The target is holo-[acyl-carrier-protein] synthase from Gammaproteobacteria.

Target sequence: MMPTGTGIDIVEVERIKTILAQKNGPRFMQKILHASEISECQSYSNQAAYVAKRFAVKEAMAKALGTGIGTQLAFTDMYVEHDALGKPELKFTQDCTQRLNLQDKHVLLSIADEAAYAVAHVMLFAK

Starting binder: MSFEEIIKLMKGDELALLYRLIEKKLKNDKLFNKAASSFSDEEKKQLREVLKEQKKMIEEYIKAQ

Structure prediction before any mutation:
């Protein structure tokens, strides 16, 4: 089994913090986060770190697919949920899943942070 | 872009973080099985080989620097 795509993205948390503090900060958050993630983010003390992780995941997924972010795959088409054991899982809107045939793919997601960075690694495999 | 090409563009601290993510999955069977829970047993075997190859590529790249 060979990966059909791979994507890596690394985001400085301070870069996100700076963007969120600017005039366009609220619009940036709305562009990056799915509605469910906006609600979840409200409970986090470090919102810049939260957004940085989501931004890195979504950029890494777009790279793995080869589409980039755009009409086929928007940031808000994607969201991260955690299962009962705390495993992060990348989810997609139904329309996005159908448009890109995501039901036919395994997505392996790795997320890490250290104080300064959020790192996401996405690998795709055919089912 | 191939994995080998991607790692050549990464900064050293970024590459170290990626390496630790890969190594953690390879060293911790509970973590690996949880992360790959949607994969069949045969697919998990193949995924382990992909991760091992990626780890080796990073090691060889760092050694060559």
């Amino acid at each position: 089994m060979m990966p059909t795509g791979t994507g890596i993205d690394i985001v400085e948390v301070e870069r996100i913090k700076t963007i969120l503090a600017q005039k366009n900060g609220p619009r940036f958050m709305q562009k990056i986060l799915h509605a469910s993630e906006i609600s979840e983010c409200q409970s986090y003390s470090n919102q810049a770190a939260y957004v940085a992780k989501r931004f890195a995941v979504k950029e890494a997924m777009a790279k793995a697919l080869g589409t980039g972010i755009g009409t086929q795959l928007a940031f808000t088409d994607m969201y991260v949920e955690h299962d009962a054991l705390g495993k992060p899982e990348l989810k997609f809107t139904q329309d996005c899943t159908q448009r890109l045939n995501l039901q036919d793919k395994h997505v392996l997601l790795s997320i890490a942070d250290e104080a300064a960075y959020a790192v996401a690694h996405v690998m795709l495999f055919a089912k | 872009m191939s994995f080998e090409e991607i790692i050549k563009l990464m900064k050293g601290d970024e590459l170290a973080l990626l390496y630790r993510l890969i190594e953690k999955k390879l060293k911790n069977d509970k973590l690996f099985n949880k992360a790959a829970s949607s994969f069949s047993d045969e697919e998990k075997k193949q995924l382990r080989e992909v991760l091992k190859e990626q780890k080796k590529m990073i090691e060889e790249y760092i050694k060559a620097q």

None of these binders was made or tested, so every structure and binding effect here is a prediction.

The first variant applied F32V and K34P to the starting binder, which served as the template. F32 had no lasting target contact, while K34 lay against the target's L85 and K87 and hydrogen-bonded to both. In this variant, the predicted hold on the target was weaker. No reliable complex emerged, perhaps because proline disrupts helices and cannot donate lysine's hydrogen bonds.

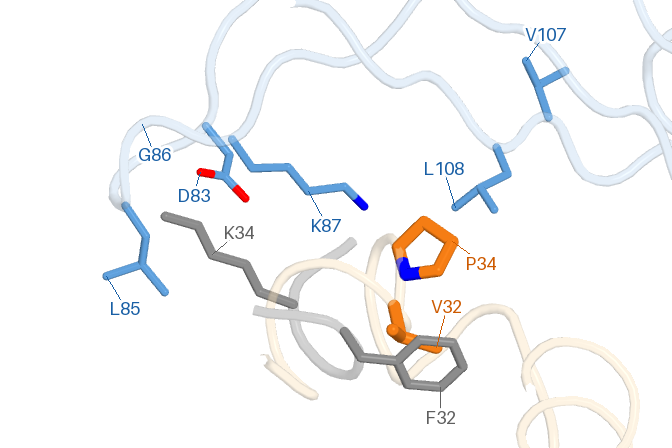
K34P and F32V overlaid on the template's pose near target L85 and K87, with old side chains gray, new ones orange and target residues blue. Dashes in these pictures mark polar contacts in a single prediction; a bond that most other predictions lack is treated as absent in the text.

Next came I6R, L17E, L18M and S37P. The binder's I6 touched target I8, L17 touched E114 and V119, L18 touched I8 and H121, and S37 hydrogen-bonded to K87. The set was likely a setback for predicted binding. Its placement was uncertain, possibly because charges replaced nonpolar contacts, including a glutamate facing the target's E114.

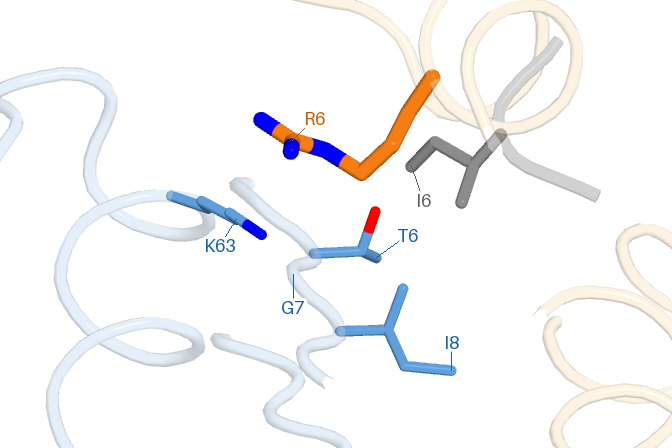
I6R beside target T6, G7, I8 and K63.

F32V was then paired with V50M, at a helix 4 position resting on the target's P3 and M123. The pair made computed binding weaker. Without a dependable structure, the effects of the two changes could not be separated.

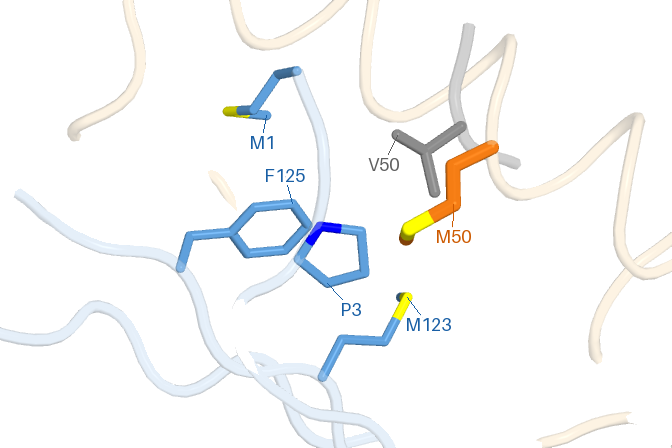
V50M among target M1, P3, M123 and F125.

Another variant combined F32V, K34P and A35N in helix 3, where K34 gripped the target's L85 and K87, and A35 grazed K87 and L108. Predicted engagement of the target waned. The binder found no clear position, and both proline and asparagine may have destabilized the helix.

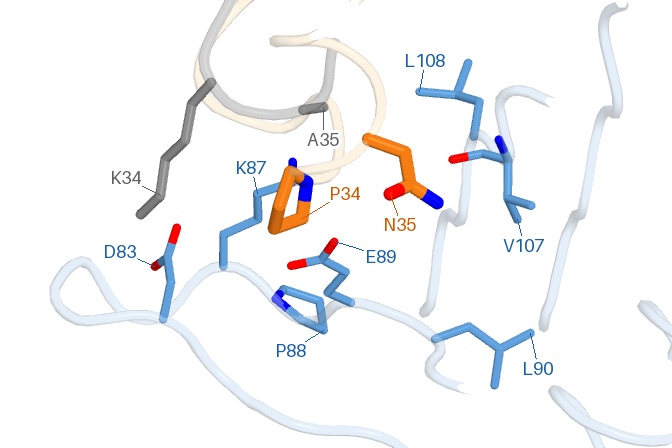
K34P and A35N overlaid on the template's pose near target K87, V107 and L108.

F3R, K25R, A35H and Q46R followed. Originally, binder F3 touched target I8, K25 hydrogen-bonded to S110, A35 sat at the interface's edge, and Q46 lay against M1 and bonded to its backbone. Under these changes, modelled affinity moved downward. The geometry was unresolved, though arginine is plausibly a poor substitute for a ring against isoleucine.

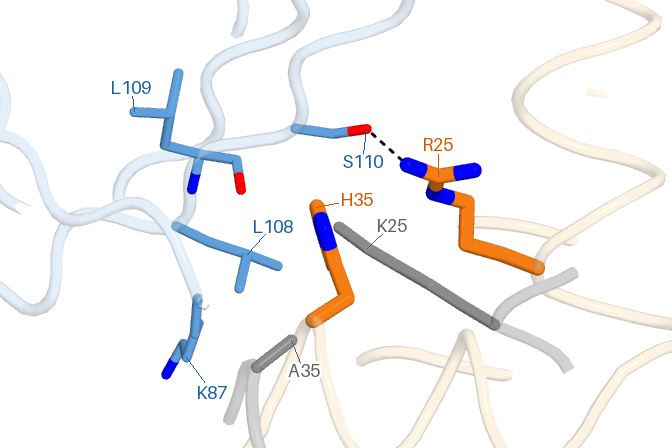
A35H and K25R near target K87, L108 and S110.

The next changes were M10Y, R20Y, F39Q and Q54F. Binder M10 touched target I10, R20 formed a salt bridge with E114, F39 nestled against M1, H106 and F125, and Q54 brushed H121 and M123. With these, the binder was predicted to hold the target less firmly. No trustworthy arrangement appeared, and losing either the salt bridge or the F39 ring could have contributed.

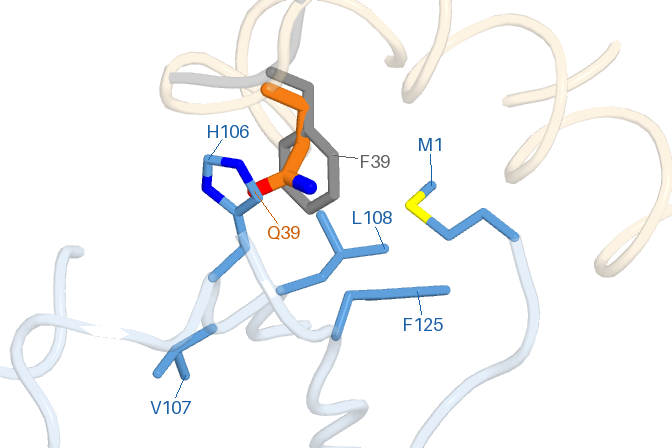
F39Q overlaid on the template's pose beside target M1, H106 and F125.

F32V and A35N were then tried as a pair, replacing residues with little or no target contact. In this variant, the computed hold was weaker. The binding mode was unclear even with K34 intact, so the cause may have lain in the binder's own fold.

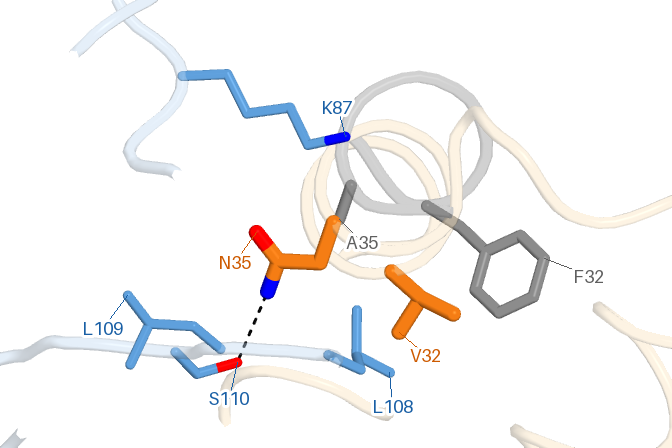
A35N and F32V near target K87, L108 and S110.

L17Y, L21M and Q54T came next. In helix 2, L17 rested on the target's E114 and V119, and L21 on A112 and V119, while Q54 in helix 4 skimmed H121 and M123. The combination was likely a large improvement in predicted binding, and it became the template.

Y17 kept the leucine's partners, reached target I10 and hydrogen-bonded to E114. M21 lay along S110, I111 and H121, while T54 only brushed M123. Tyrosine probably suited a nonpolar patch with an acidic rim, and flexible methionine could follow the strand surface. Helix 1 also shifted, with binder F3 leaving target I8 for P3, G5 and T6, so no single change could take the credit.

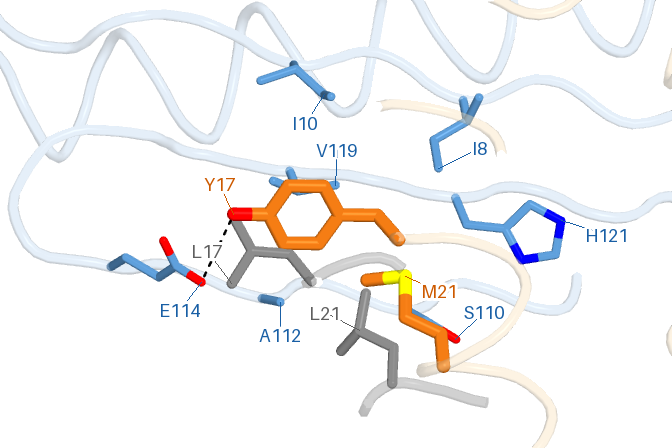
L21M and L17Y against target I10, S110, E114, V119 and H121.

This template received Y17H, S38A, F39L and L51K. Y17 covered target I10, E114 and V119, S38 grazed K87 and H106, F39 met M1, H106 and F125, and L51 touched M123. The changes made predicted binding much weaker. No credible complex formed, perhaps because two aromatic contacts shrank while a charge arrived beside M123.

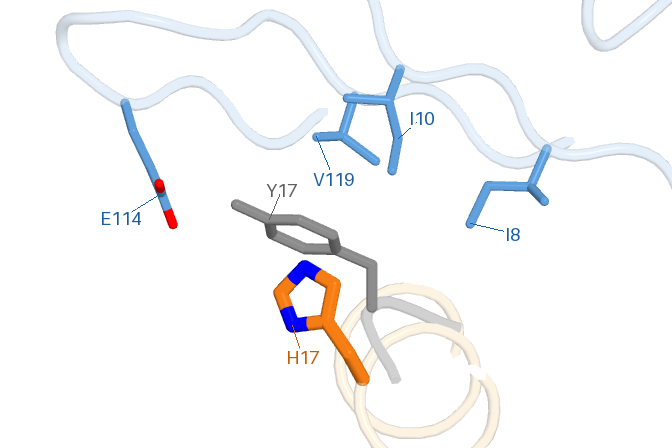
Y17H overlaid on the template's pose near target I10, E114 and V119.

E14Y, L18Q and S37Q were tested together. Binder E14 lay on target I8 and I10 and formed a salt bridge with K63, despite the like charge of nearby D9. L18 touched H121, and S37 hydrogen-bonded to K87. Modelled engagement waned sharply. The placement was unreliable, with the lost charge pair and a more polar position 18 both possible causes.

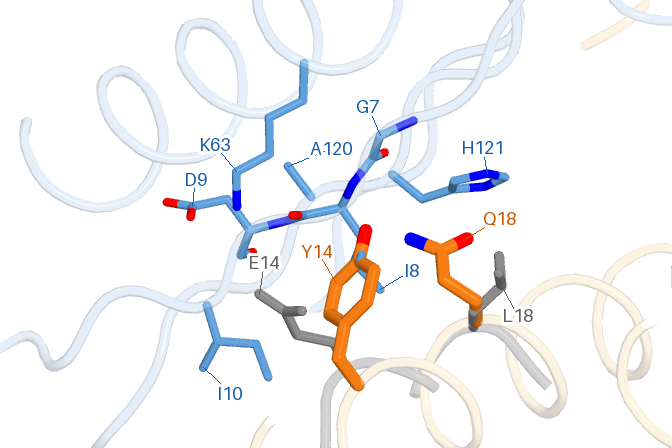
E14Y and L18Q overlaid on the template's pose near target I8, I10, K63 and H121.

Then came F3M, E14D, A35W and L47F. Binder F3 touched target P3, G5, T6 and M123, E14 paired with K63, A35 skimmed K87 and L108, and L47 met L108 and F125. Under this set, predicted affinity moved steeply downward. No well-defined structure resulted, but aspartate may have been too short for K63, or the new rings too bulky.

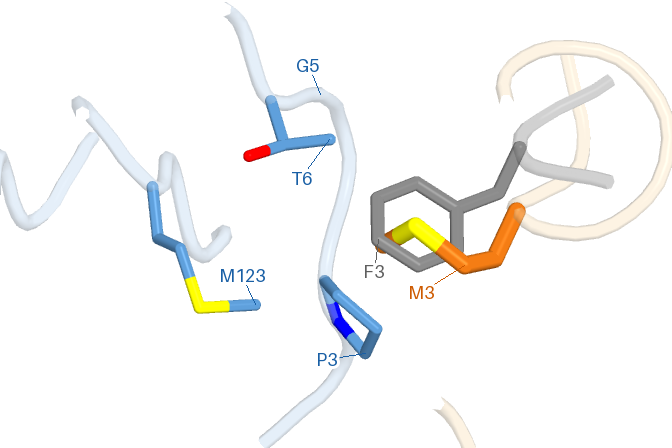
F3M beside target P3, G5, T6 and M123.

F32V and N33A altered two helix 3 residues with no persistent target contact. With them, the binder held the target less firmly in the prediction. Neither new side chain engaged the target, but binder K34 lost its hydrogen bond to the L85 backbone, and binder I6 picked up target T6. An indirect effect on helix 3 seemed plausible.

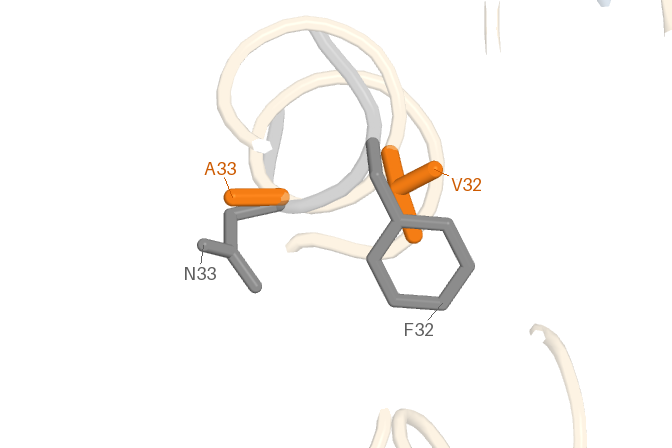
F32V and N33A, with no target residue close enough to draw.

The following variant carried Y17I, K34S and V50L. Y17 and K34 hydrogen-bonded to the target's E114 and L85 backbone respectively, and V50 touched P3 and F125. Here the expected hold was weaker. I17 kept I10 and V119 but lost E114, S34 merely grazed K87, and L50 found no new partners. The shorter side chains at 17 and 34 probably lacked the necessary reach.

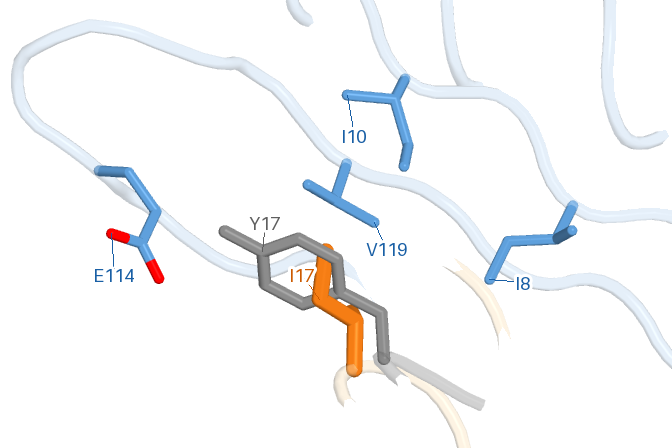
Y17I near target I10, E114 and V119.

Y19R, D29E, S38K and V50F were next. Y19 and D29 had no regular target contact, S38 brushed K87 and H106, and V50 sat on P3 and F125. The set was likely an improvement in computed binding and became the template. K38 formed a salt bridge with target E89, and F50 spread across M2, P3, M123 and F125, a nonpolar patch that appeared to suit a broad ring. R19 and E29 stayed off the interface, and binder E14 lost its salt bridge to K63.

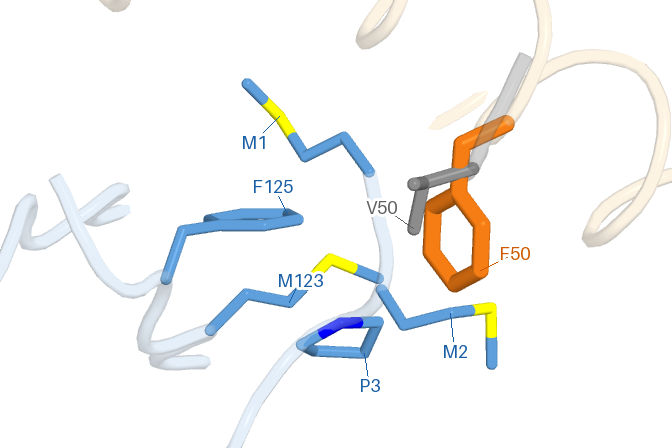
V50F among target M2, P3, M123 and F125.

D13M and K38M then replaced an aspartate lying on target I10 and the lysine paired with E89. They made predicted binding stronger and were carried forward. M13 touched both I10 and Y117, probably a better match for these side chains than a carboxylate. M38 gave up E89 and settled against H106. Binder E14 regained K63, although binder E43 lost a hydrogen bond to H106.

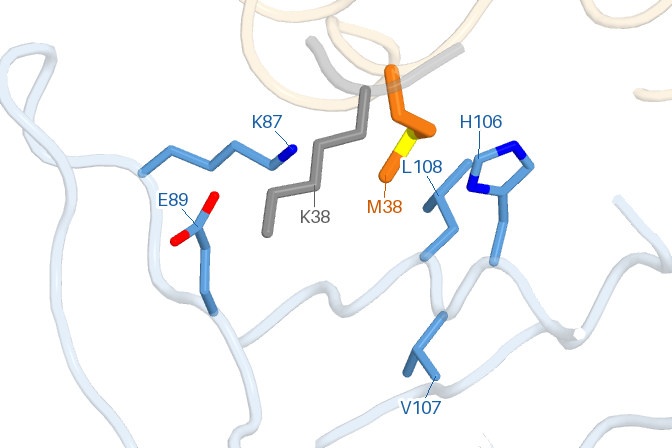
K38M near target K87, E89 and H106.

E14V, Y17L, L18I and M21F recast the contact face of helix 2. E14 paired with target K63, Y17 covered I10, E114 and V119, L18 touched H121, and M21 lay along S110, I111 and H121. Predicted engagement waned greatly. The binder had no convincing position, suggesting that this surface needed particular shapes and polar groups as well as hydrophobicity.

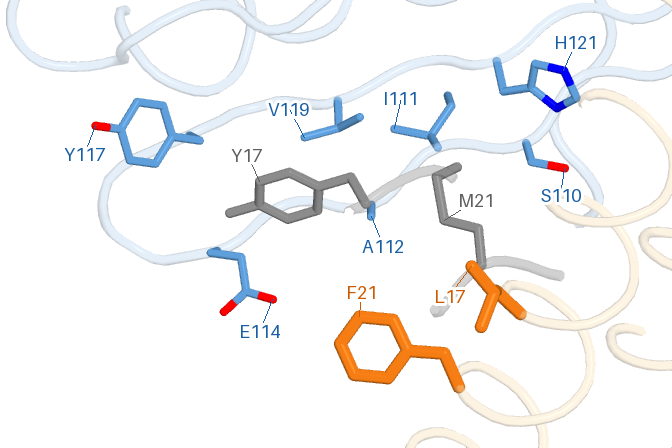
M21F and Y17L overlaid on the template's pose near target S110, E114, V119 and H121.

The best design was therefore the D13M/K38M variant, which also inherited L17Y, Y19R, L21M, D29E, V50F and Q54T. Its predicted binding was far better than the starting binder's, and its modelled interface was well defined.

Final binder: MSFEEIIKLMKGMELAYLRRMIEKKLKNEKLFNKAASMFSDEEKKQLREFLKETKKMIEEYIKAQ

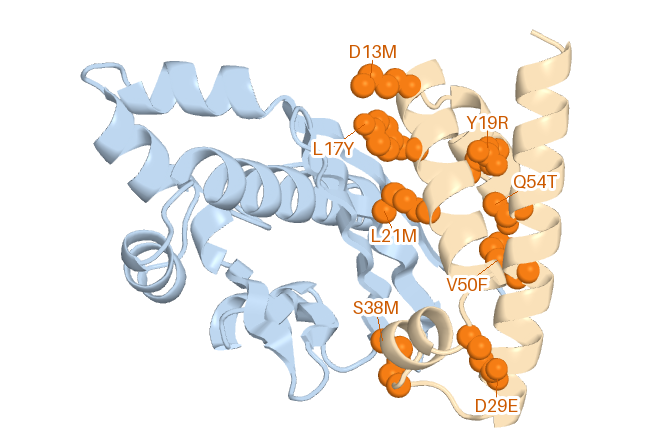
The final complex, with the target pale blue, the binder pale orange and side chains differing from the start shown as orange spheres.

The predictions favored a broad, largely nonpolar face with a few polar anchors. On binder helix 2, that meant methionine at 13 against target I10 and Y117, glutamate at 14 for K63, tyrosine at 17 across I10, E114 and V119, leucine at 18 on H121, and methionine at 21 along S110 and I111. The tyrosine's hydrogen bond was absent from the final model, so its coverage may have mattered more.

Elsewhere, they favored binder K25, K34 and S37 as hydrogen-bonding partners for target S110, the L85 backbone and K87 respectively. Binder M38 and F39 covered H106, while F39, L47, F50 and L51 shared the nonpolar patch formed by the target's N-terminus, M123 and F125.

Changes to avoid, judging by the predictions, included proline at binder 34 or 37, shorter side chains at 34, replacements for E14 or F39, and larger residues at 35. F32V also accompanied weaker predicted binding every time, despite lying off the interface. Since changes always came in groups, each of these preferences remains an inference.